# Shaping a minibinder against an EthD domain protein

The target is an EthD domain-containing protein from Agaricomycetes fungi, and the sequence used here may be a single domain of it.

Target sequence: MTIRLLCFIKRLPGVSFEDFDHHWKNTHGRLVMTLSPIVEGRIKYIQLHCNAQSNALLQSATLPVMAYDGIAEFHAETVEEVLEMFGSKEYQEKVAFDEAALGFDRMAVQVMVGESHIPEPATK

The binding site is mostly helical. One stretch of the target presents Thr27, Arg30 and Leu31, and another presents Lys94, Phe97, Asp98, Ala100 and Ala101. An 86-residue minibinder faces this surface with two helices.

Starting binder: QLKSSLNFSEEEEKLLDEVIKKFREYYKYYEKVFADDDLDEDELFKSLVRSFKRIFRYYAREHGFEIDDPEAFDEMARDFIRELRQ

The predicted pose of the binder on its target:
Amino acid sequence: MTIRLLCFIKRLPGVSFEDFDHHWKNTHGRLVMTLSPIVEGRIKYIQLHCNAQSNALLQSATLPVMAYDGIAEFHAETVEEVLEMFGSKEYQEKVAFDEAALGFDRMAVQVMVGESHIPEPATK
Amino acid sequence: QLKSSLNFSEEEEKLLDEVIKKFREYYKYYEKVFADDDLDEDELFKSLVRSFKRIFRYYAREHGFEIDDPEAFDEMARDFIRELRQ
């Protein structure tokens, strides 16, 4: 059974979304993709990038839109595998320093873990 | 005195030296990520300068430091990245 660990991230004040989004996609994310658990296929890494136009449409429809700039998703067999990766020497040497360059607000990060389930359609 | 154009205190200069040291160590990972031959050298330079400045601003904020002269800081950051790349 595969778990999904979601890290909701927000940029620091004074960081433009364009600069945050570009660095995350093209630099930070590529550093993450070099981590052994990800290269070996034990952890799948996915970035969800905020779509401002679509979120504005949801707000005009009076839906409550979360104030995050993106979600870093990690899919693994266990949460422990993801936590081990975050605490690894490899992560600290390759990725953690670049988090400062990305400019996200560590105090605003929220995390959740879940599992995907696809309900069966009603037959009637 | 060492960074006279920046008007940094002794503590701010120490932080700058520590960030510079770490950025030199981290540069090899940036090179590995950007090993793709299609990358524009000017765009790489600009990205490295931006990354360095963001990293220092992040740690400066944690220490309660402000950068009084952003233009001088930008010029110092550019000089450092030029020196780093040779």

The structures and binding effects described here, however plausible, are computed predictions and have not been measured. Each design is compared with the reference, the best binder up to that point, and only a mutation that improves on it is carried forward.

## The helical faces of the binder

The binder with p.Arg54Lys, in helix 2, is predicted to bind about as avidly as the starting reference. Arginine lies against target Ala101 and hydrogen-bonds to its backbone. Lysine keeps the contact and the positive charge without that bond, which suggests that the bond is dispensable here.

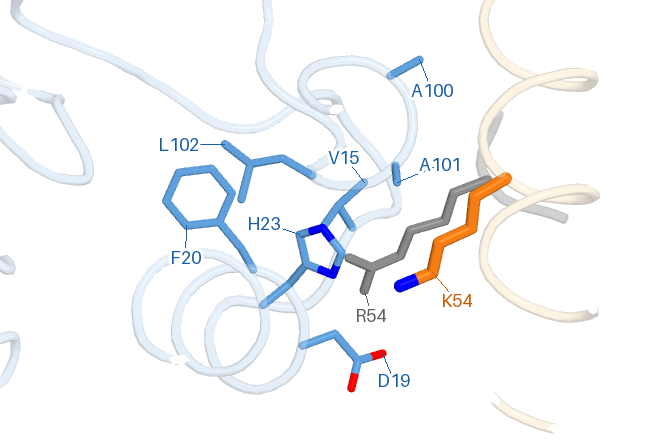
The p.Arg54Lys site, with the old side chain gray, the new one orange and target residues, including Asp19, His23 and Ala101, blue. Dashes in these pictures mark polar contacts in a single prediction; the description keeps to bonds found in a majority of the models.

The p.Ile55Ala variant is expected to bind more avidly than the reference. Though much smaller, alanine touches the same target residues: Phe97, Ala100 and Ala101. Elsewhere, binder Val33 loses a backbone hydrogen bond to target Arg30, while contacts form with target Thr34 and Gly103. A short side chain may let helix 2 settle more comfortably. This design becomes the reference.

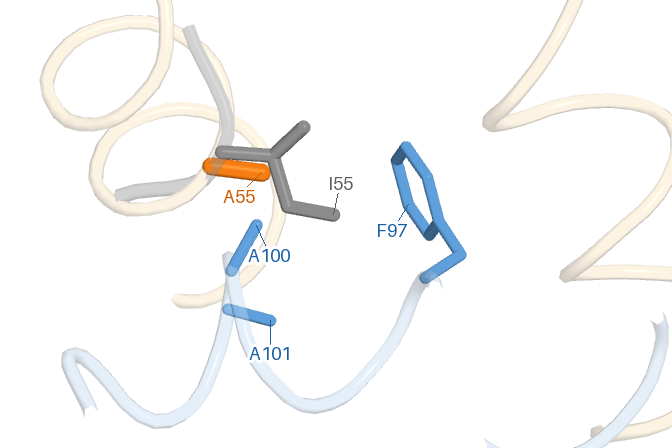
The p.Ile55Ala site with target Phe97, Ala100 and Ala101.

The computed effect of p.Val33Ile, in helix 1, is neutral. Valine meets target Arg30, Leu31 and Thr34, whereas isoleucine meets only Leu31 and Thr34. The extra carbon finds no new partner, and valine stays.

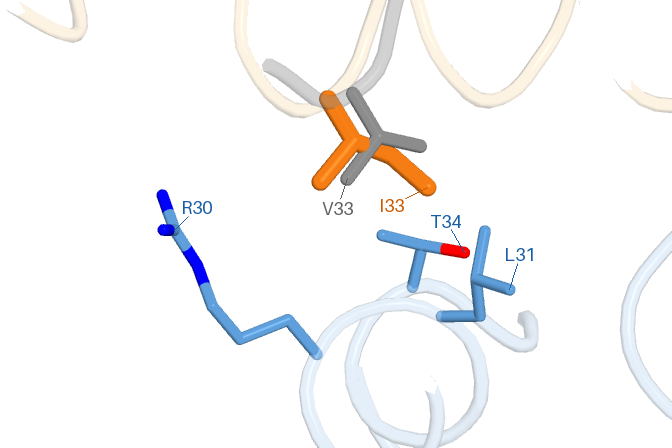
The p.Val33Ile site with target Arg30, Leu31 and Thr34.

The sequence containing p.Arg61Met binds with essentially unchanged tightness in the model. From helix 2, arginine only grazes Leu12 and Pro13 in a target loop. Methionine rests more fully on Leu12, but this peripheral hydrophobic contact seems to add little.

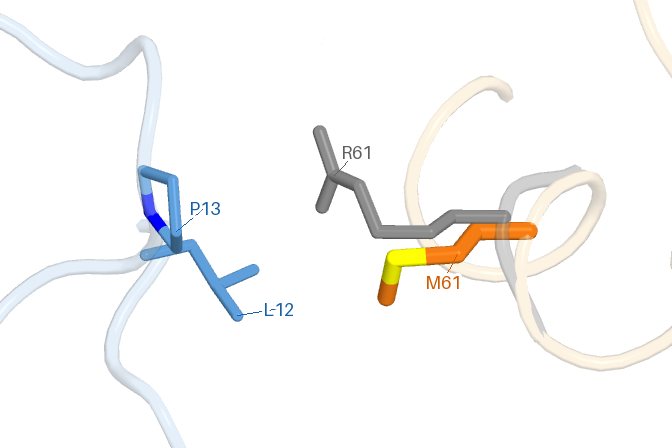
The p.Arg61Met site with target Leu12 and Pro13.

Per the model, p.Tyr58Ser probably leaves recognition of the target intact. Tyrosine reaches from helix 2 to target Leu12 and Ala100, and serine retains only Ala100. New contacts elsewhere, including a salt bridge from binder Arg61 to target Asp105, may offset the missing ring.

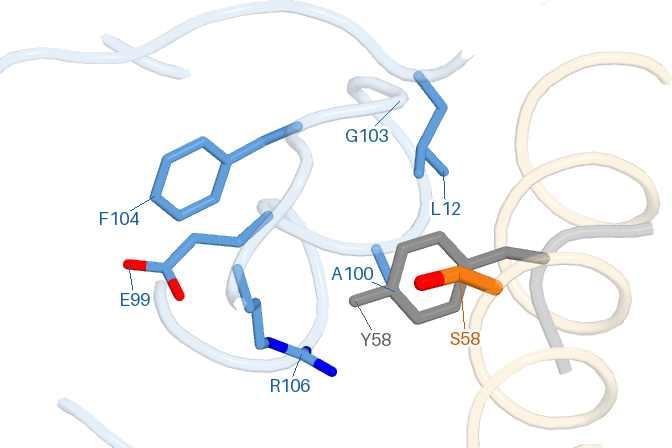
The p.Tyr58Ser site with target Leu12, Ala100 and Arg106.

## Around target Phe97 and Ala101

The p.Ala55Leu variant's affinity is estimated to be far lower than that of the reference. Alanine fits against target Phe97, Ala100 and Ala101, but with leucine the binder cannot be placed reliably. Crowding is a reasonable inference, although there are no dependable contacts to confirm it.

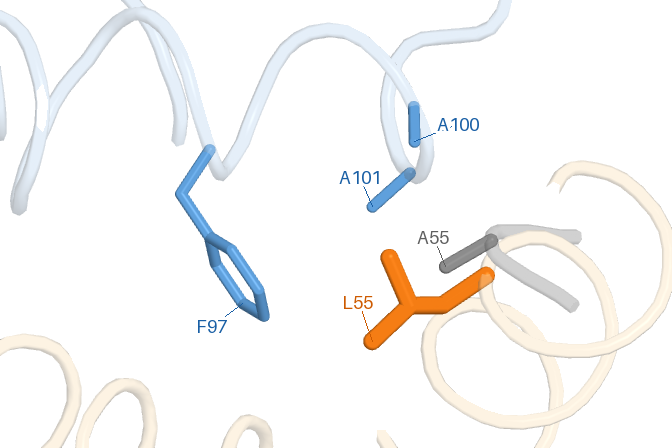
The p.Ala55Leu site with target Phe97, Ala100 and Ala101.

The binder with p.Lys22Arg should, by prediction, bind as avidly as the reference. Both side chains lean from helix 1 onto target Phe97. Each offers a long aliphatic stem with a positive tip, so the ring presumably meets much the same chemistry.

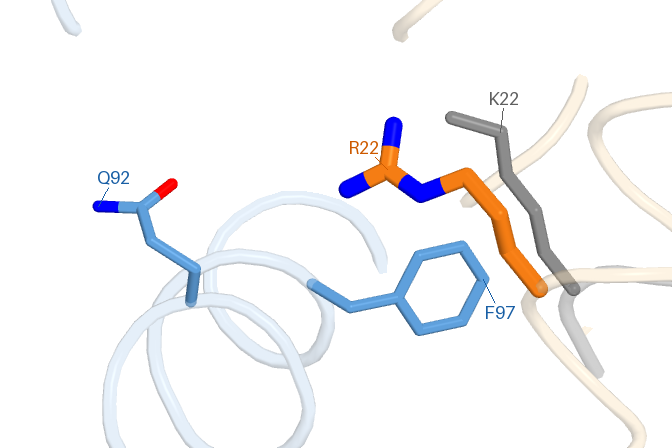
The p.Lys22Arg site with target Gln92 and Phe97.

The p.Ser51Val variant is expected to bind about as well as the reference. Serine, in helix 2, only brushes target His23 and Ala101. Valine makes fuller contact with Ala101, while binder Arg54 loses touch with target Gly103, and these small changes may cancel.

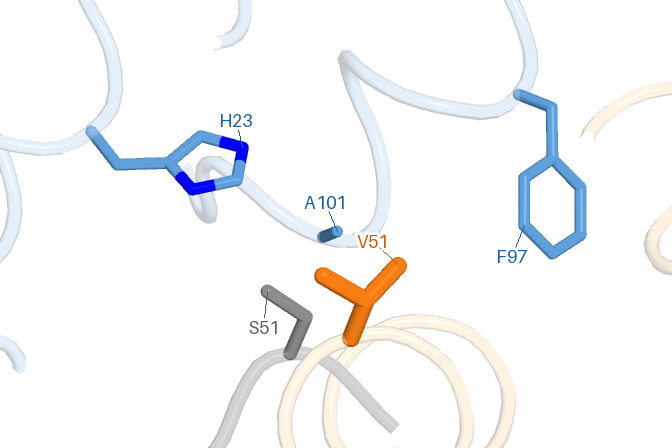
The p.Ser51Val site with target His23, Phe97 and Ala101.

The predicted effect of p.Ala55Val on binding is negative. Valine keeps alanine's contacts with target Phe97, Ala100 and Ala101, but binder Tyr59 comes away from Phe97. Like the original isoleucine, valine branches close to the backbone and may prop the helix off the surface.

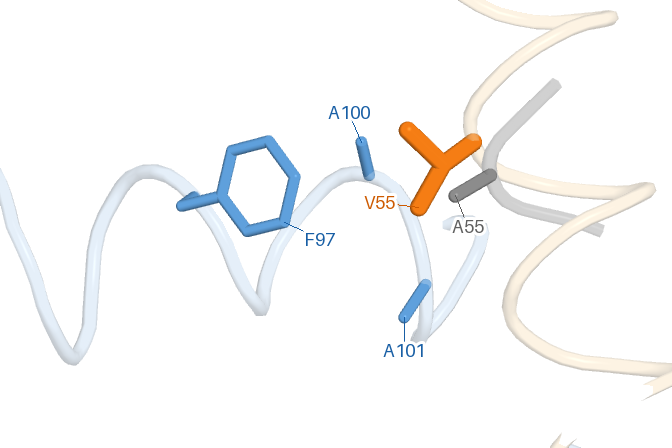
The p.Ala55Val site with target Phe97, Ala100 and Ala101.

The sequence containing p.Tyr59Trp is modelled to bind about as tightly as the reference. Tyrosine, in helix 2, rests on target Phe97 and Ala100, whereas the larger tryptophan only skims them. Close contact here thus appears optional, so its loss alone probably does not explain the previous design.

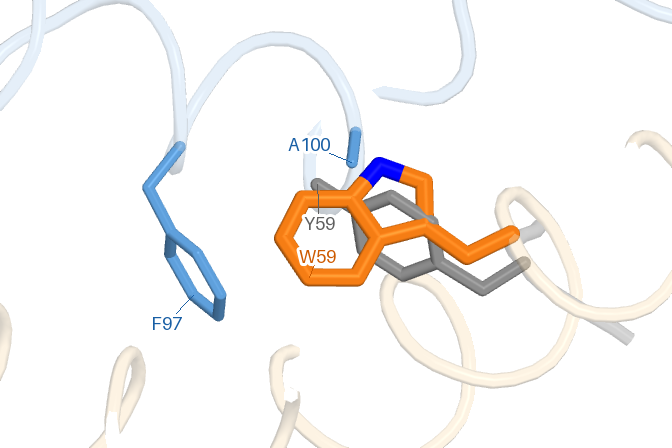
The p.Tyr59Trp site with target Phe97 and Ala100.

Per the model, p.Phe23Val probably impairs recognition severely. Binder Phe23, in helix 1, meets target Phe97, and with valine no trustworthy arrangement of the complex emerges. The large aromatic ring may be needed to cover Phe97, to support the binder's own fold, or both.

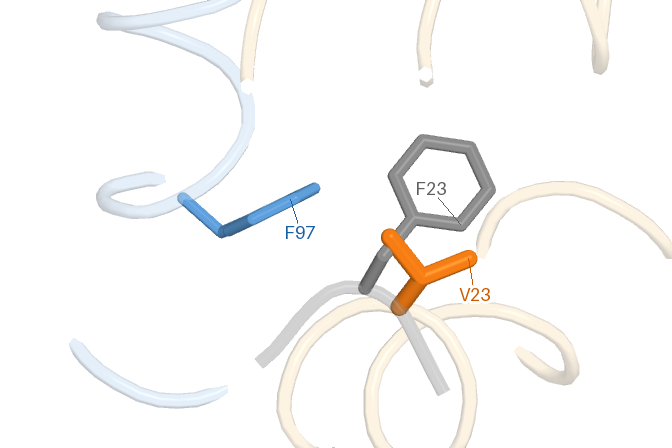
The p.Phe23Val site with target Phe97.

## The charged rim and the patch within it

The p.Asp37Leu variant's affinity is estimated to be lower than that of the reference. Aspartate, in a binder loop, forms a salt bridge with target Arg30. Leucine cannot pair with that charge and scarcely reaches the arginine, which probably accounts for the decline.

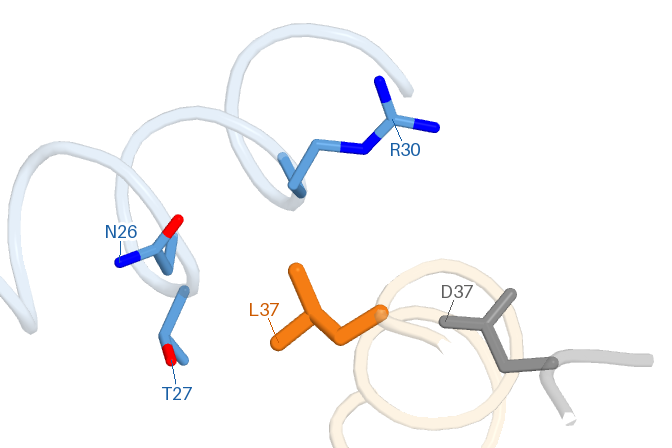
The p.Asp37Leu site with target Asn26, Thr27 and Arg30, with the old binder laid onto the new pose.

The binder with p.Arg54Leu is predicted to bind less avidly than the reference. Arginine here forms a salt bridge with target Asp19, hydrogen-bonds to the Ala101 backbone and touches Ala101 through Gly103. Leucine makes only nonpolar contacts with target Val15 and Ala101, and binder Tyr29 also loses its hydrogen bond to target Glu93. Since lysine is tolerated in the starting binder, a long, positive side chain seems to be what matters.

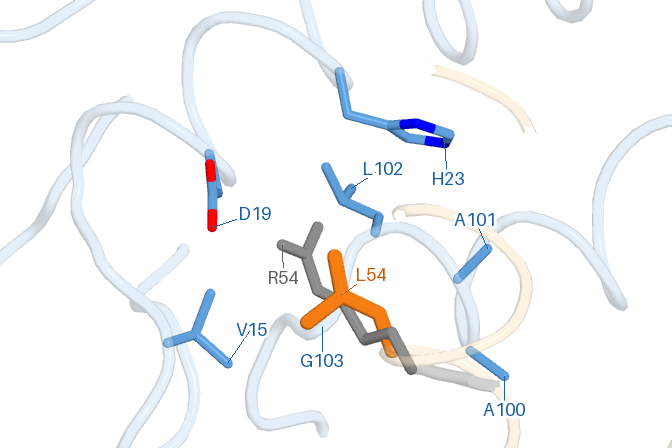
The p.Arg54Leu site with target Val15, Asp19 and Ala101.

The computed effect of p.Ala55Tyr is strongly negative. Alanine's fit against target Phe97, Ala100 and Ala101 gives way to a complex too uncertain to interpret. Isoleucine, leucine, valine and tyrosine all fare worse than alanine, which points to very limited room.

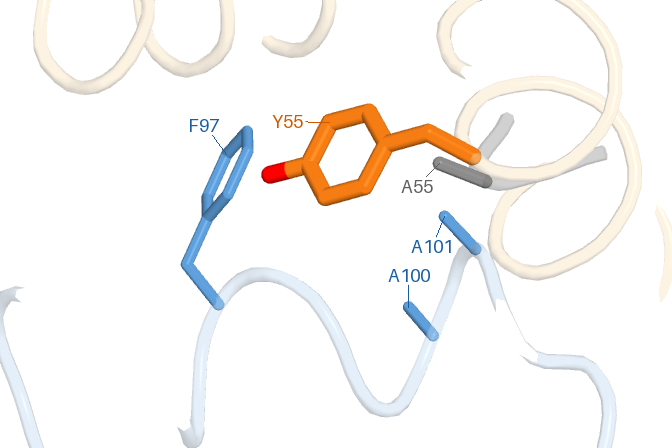
The p.Ala55Tyr site with target Phe97, Ala100 and Ala101.

## Along binder helix 1

The sequence containing p.Tyr29Arg binds more loosely in the model. Tyrosine hydrogen-bonds to target Glu93 and lies along both Glu93 and Lys94. Arginine forms a salt bridge with Glu93 but gives up Lys94, whose charge may repel it. An ion pair apparently cannot replace the ring's broad contact.

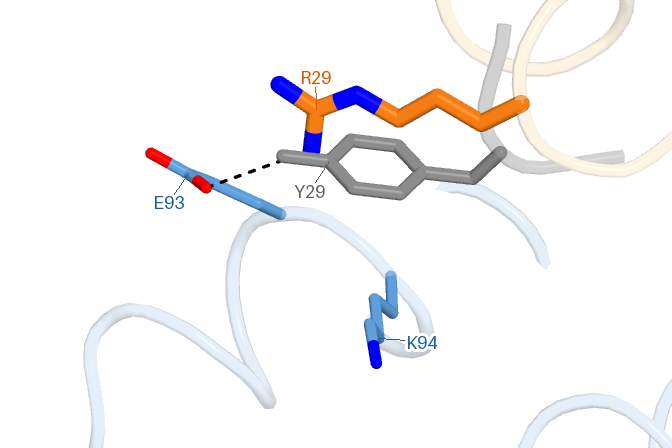
The p.Tyr29Arg site with target Glu93 and Lys94.

Per the model, p.Tyr26Met probably enhances recognition. Tyrosine touches target Phe97 and hydrogen-bonds to Asp98, whereas flexible methionine spans target Leu31, Lys94 and Phe97. Binder Tyr30 takes over the bond to Asp98 and also meets Leu31. This arrangement seems to outweigh the losses, which include the bond from binder Tyr29 to target Glu93. The design becomes the reference, carrying both Met26 and Ala55.

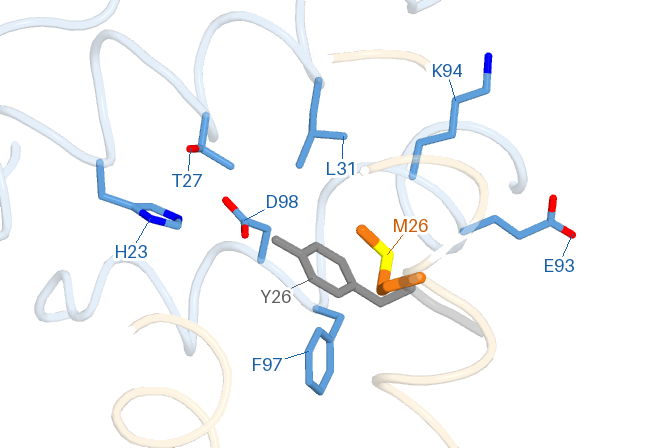
The p.Tyr26Met site with target Leu31, Lys94, Phe97 and Asp98.

The p.Val19Leu variant's affinity is estimated to be lower than that of the new reference. Both residues touch target Phe97, so the local contacts do not explain the result. Binder Arg54 loses its hydrogen bond and contact with target His23, perhaps because the longer side chain shifts the binder.

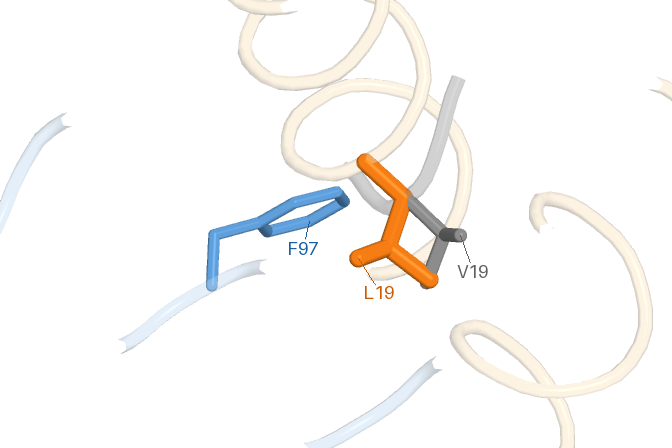
The p.Val19Leu site with target Phe97.

The binder with p.Val33Ile, now made alongside Met26, is predicted to bind more avidly than the reference. Isoleucine preserves valine's contacts with target Arg30 and Leu31, including the hydrogen bond from its backbone to Arg30, and adds Thr27. Binder Phe34 also regains target Arg30. The same mutation is neutral alongside Tyr26, so Met26 presumably seats the helix where the extra carbon is useful. The mutation is kept.

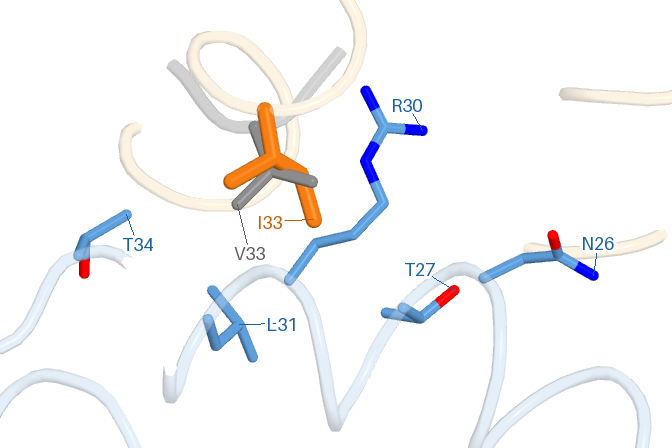
The p.Val33Ile site with target Thr27, Arg30 and Leu31.

## The interface as a whole

The best design combines p.Tyr26Met, p.Val33Ile and p.Ile55Ala. It is predicted to bind far better than the starting binder, and its interface is modelled with confidence.

Final binder: QLKSSLNFSEEEEKLLDEVIKKFREMYKYYEKIFADDDLDEDELFKSLVRSFKRAFRYYAREHGFEIDDPEAFDEMARDFIRELRQ

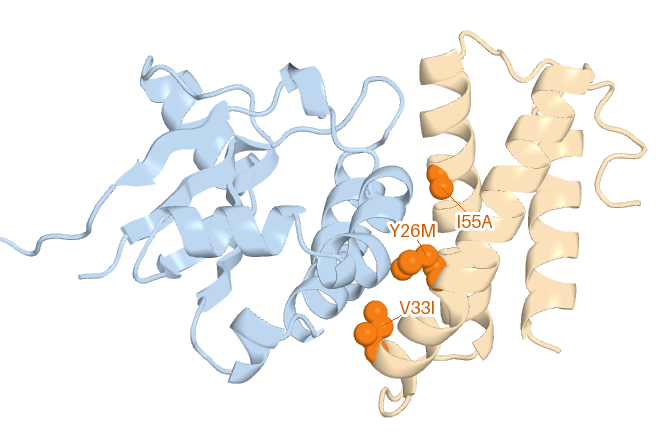
The final complex, with the target pale blue, the binder pale orange and the side chains that differ from the start as orange spheres.

The predictions favor a binder that surrounds target Phe97 with carefully sized nonpolar side chains: valine at 19, phenylalanine at 23, methionine at 26 and alanine at 55. With Met26 present, they favor isoleucine at 33 against target Thr27, Arg30 and Leu31, while binder Tyr30 supplies a hydrogen bond to target Asp98. At the rim they prefer tyrosine at 29 along target Lys94, an acidic residue at 37 opposite target Arg30, and a long basic residue at 54 near target Asp19, His23 and Ala101.

Binder positions 22, 51, 58, 59 and 61 each tolerate the replacement tried. The predictions argue against leucine at 19, arginine at 29 and a hydrophobic residue in place of the charge at 37 or 54, and most strongly against adding bulk at 55 or removing the ring at 23.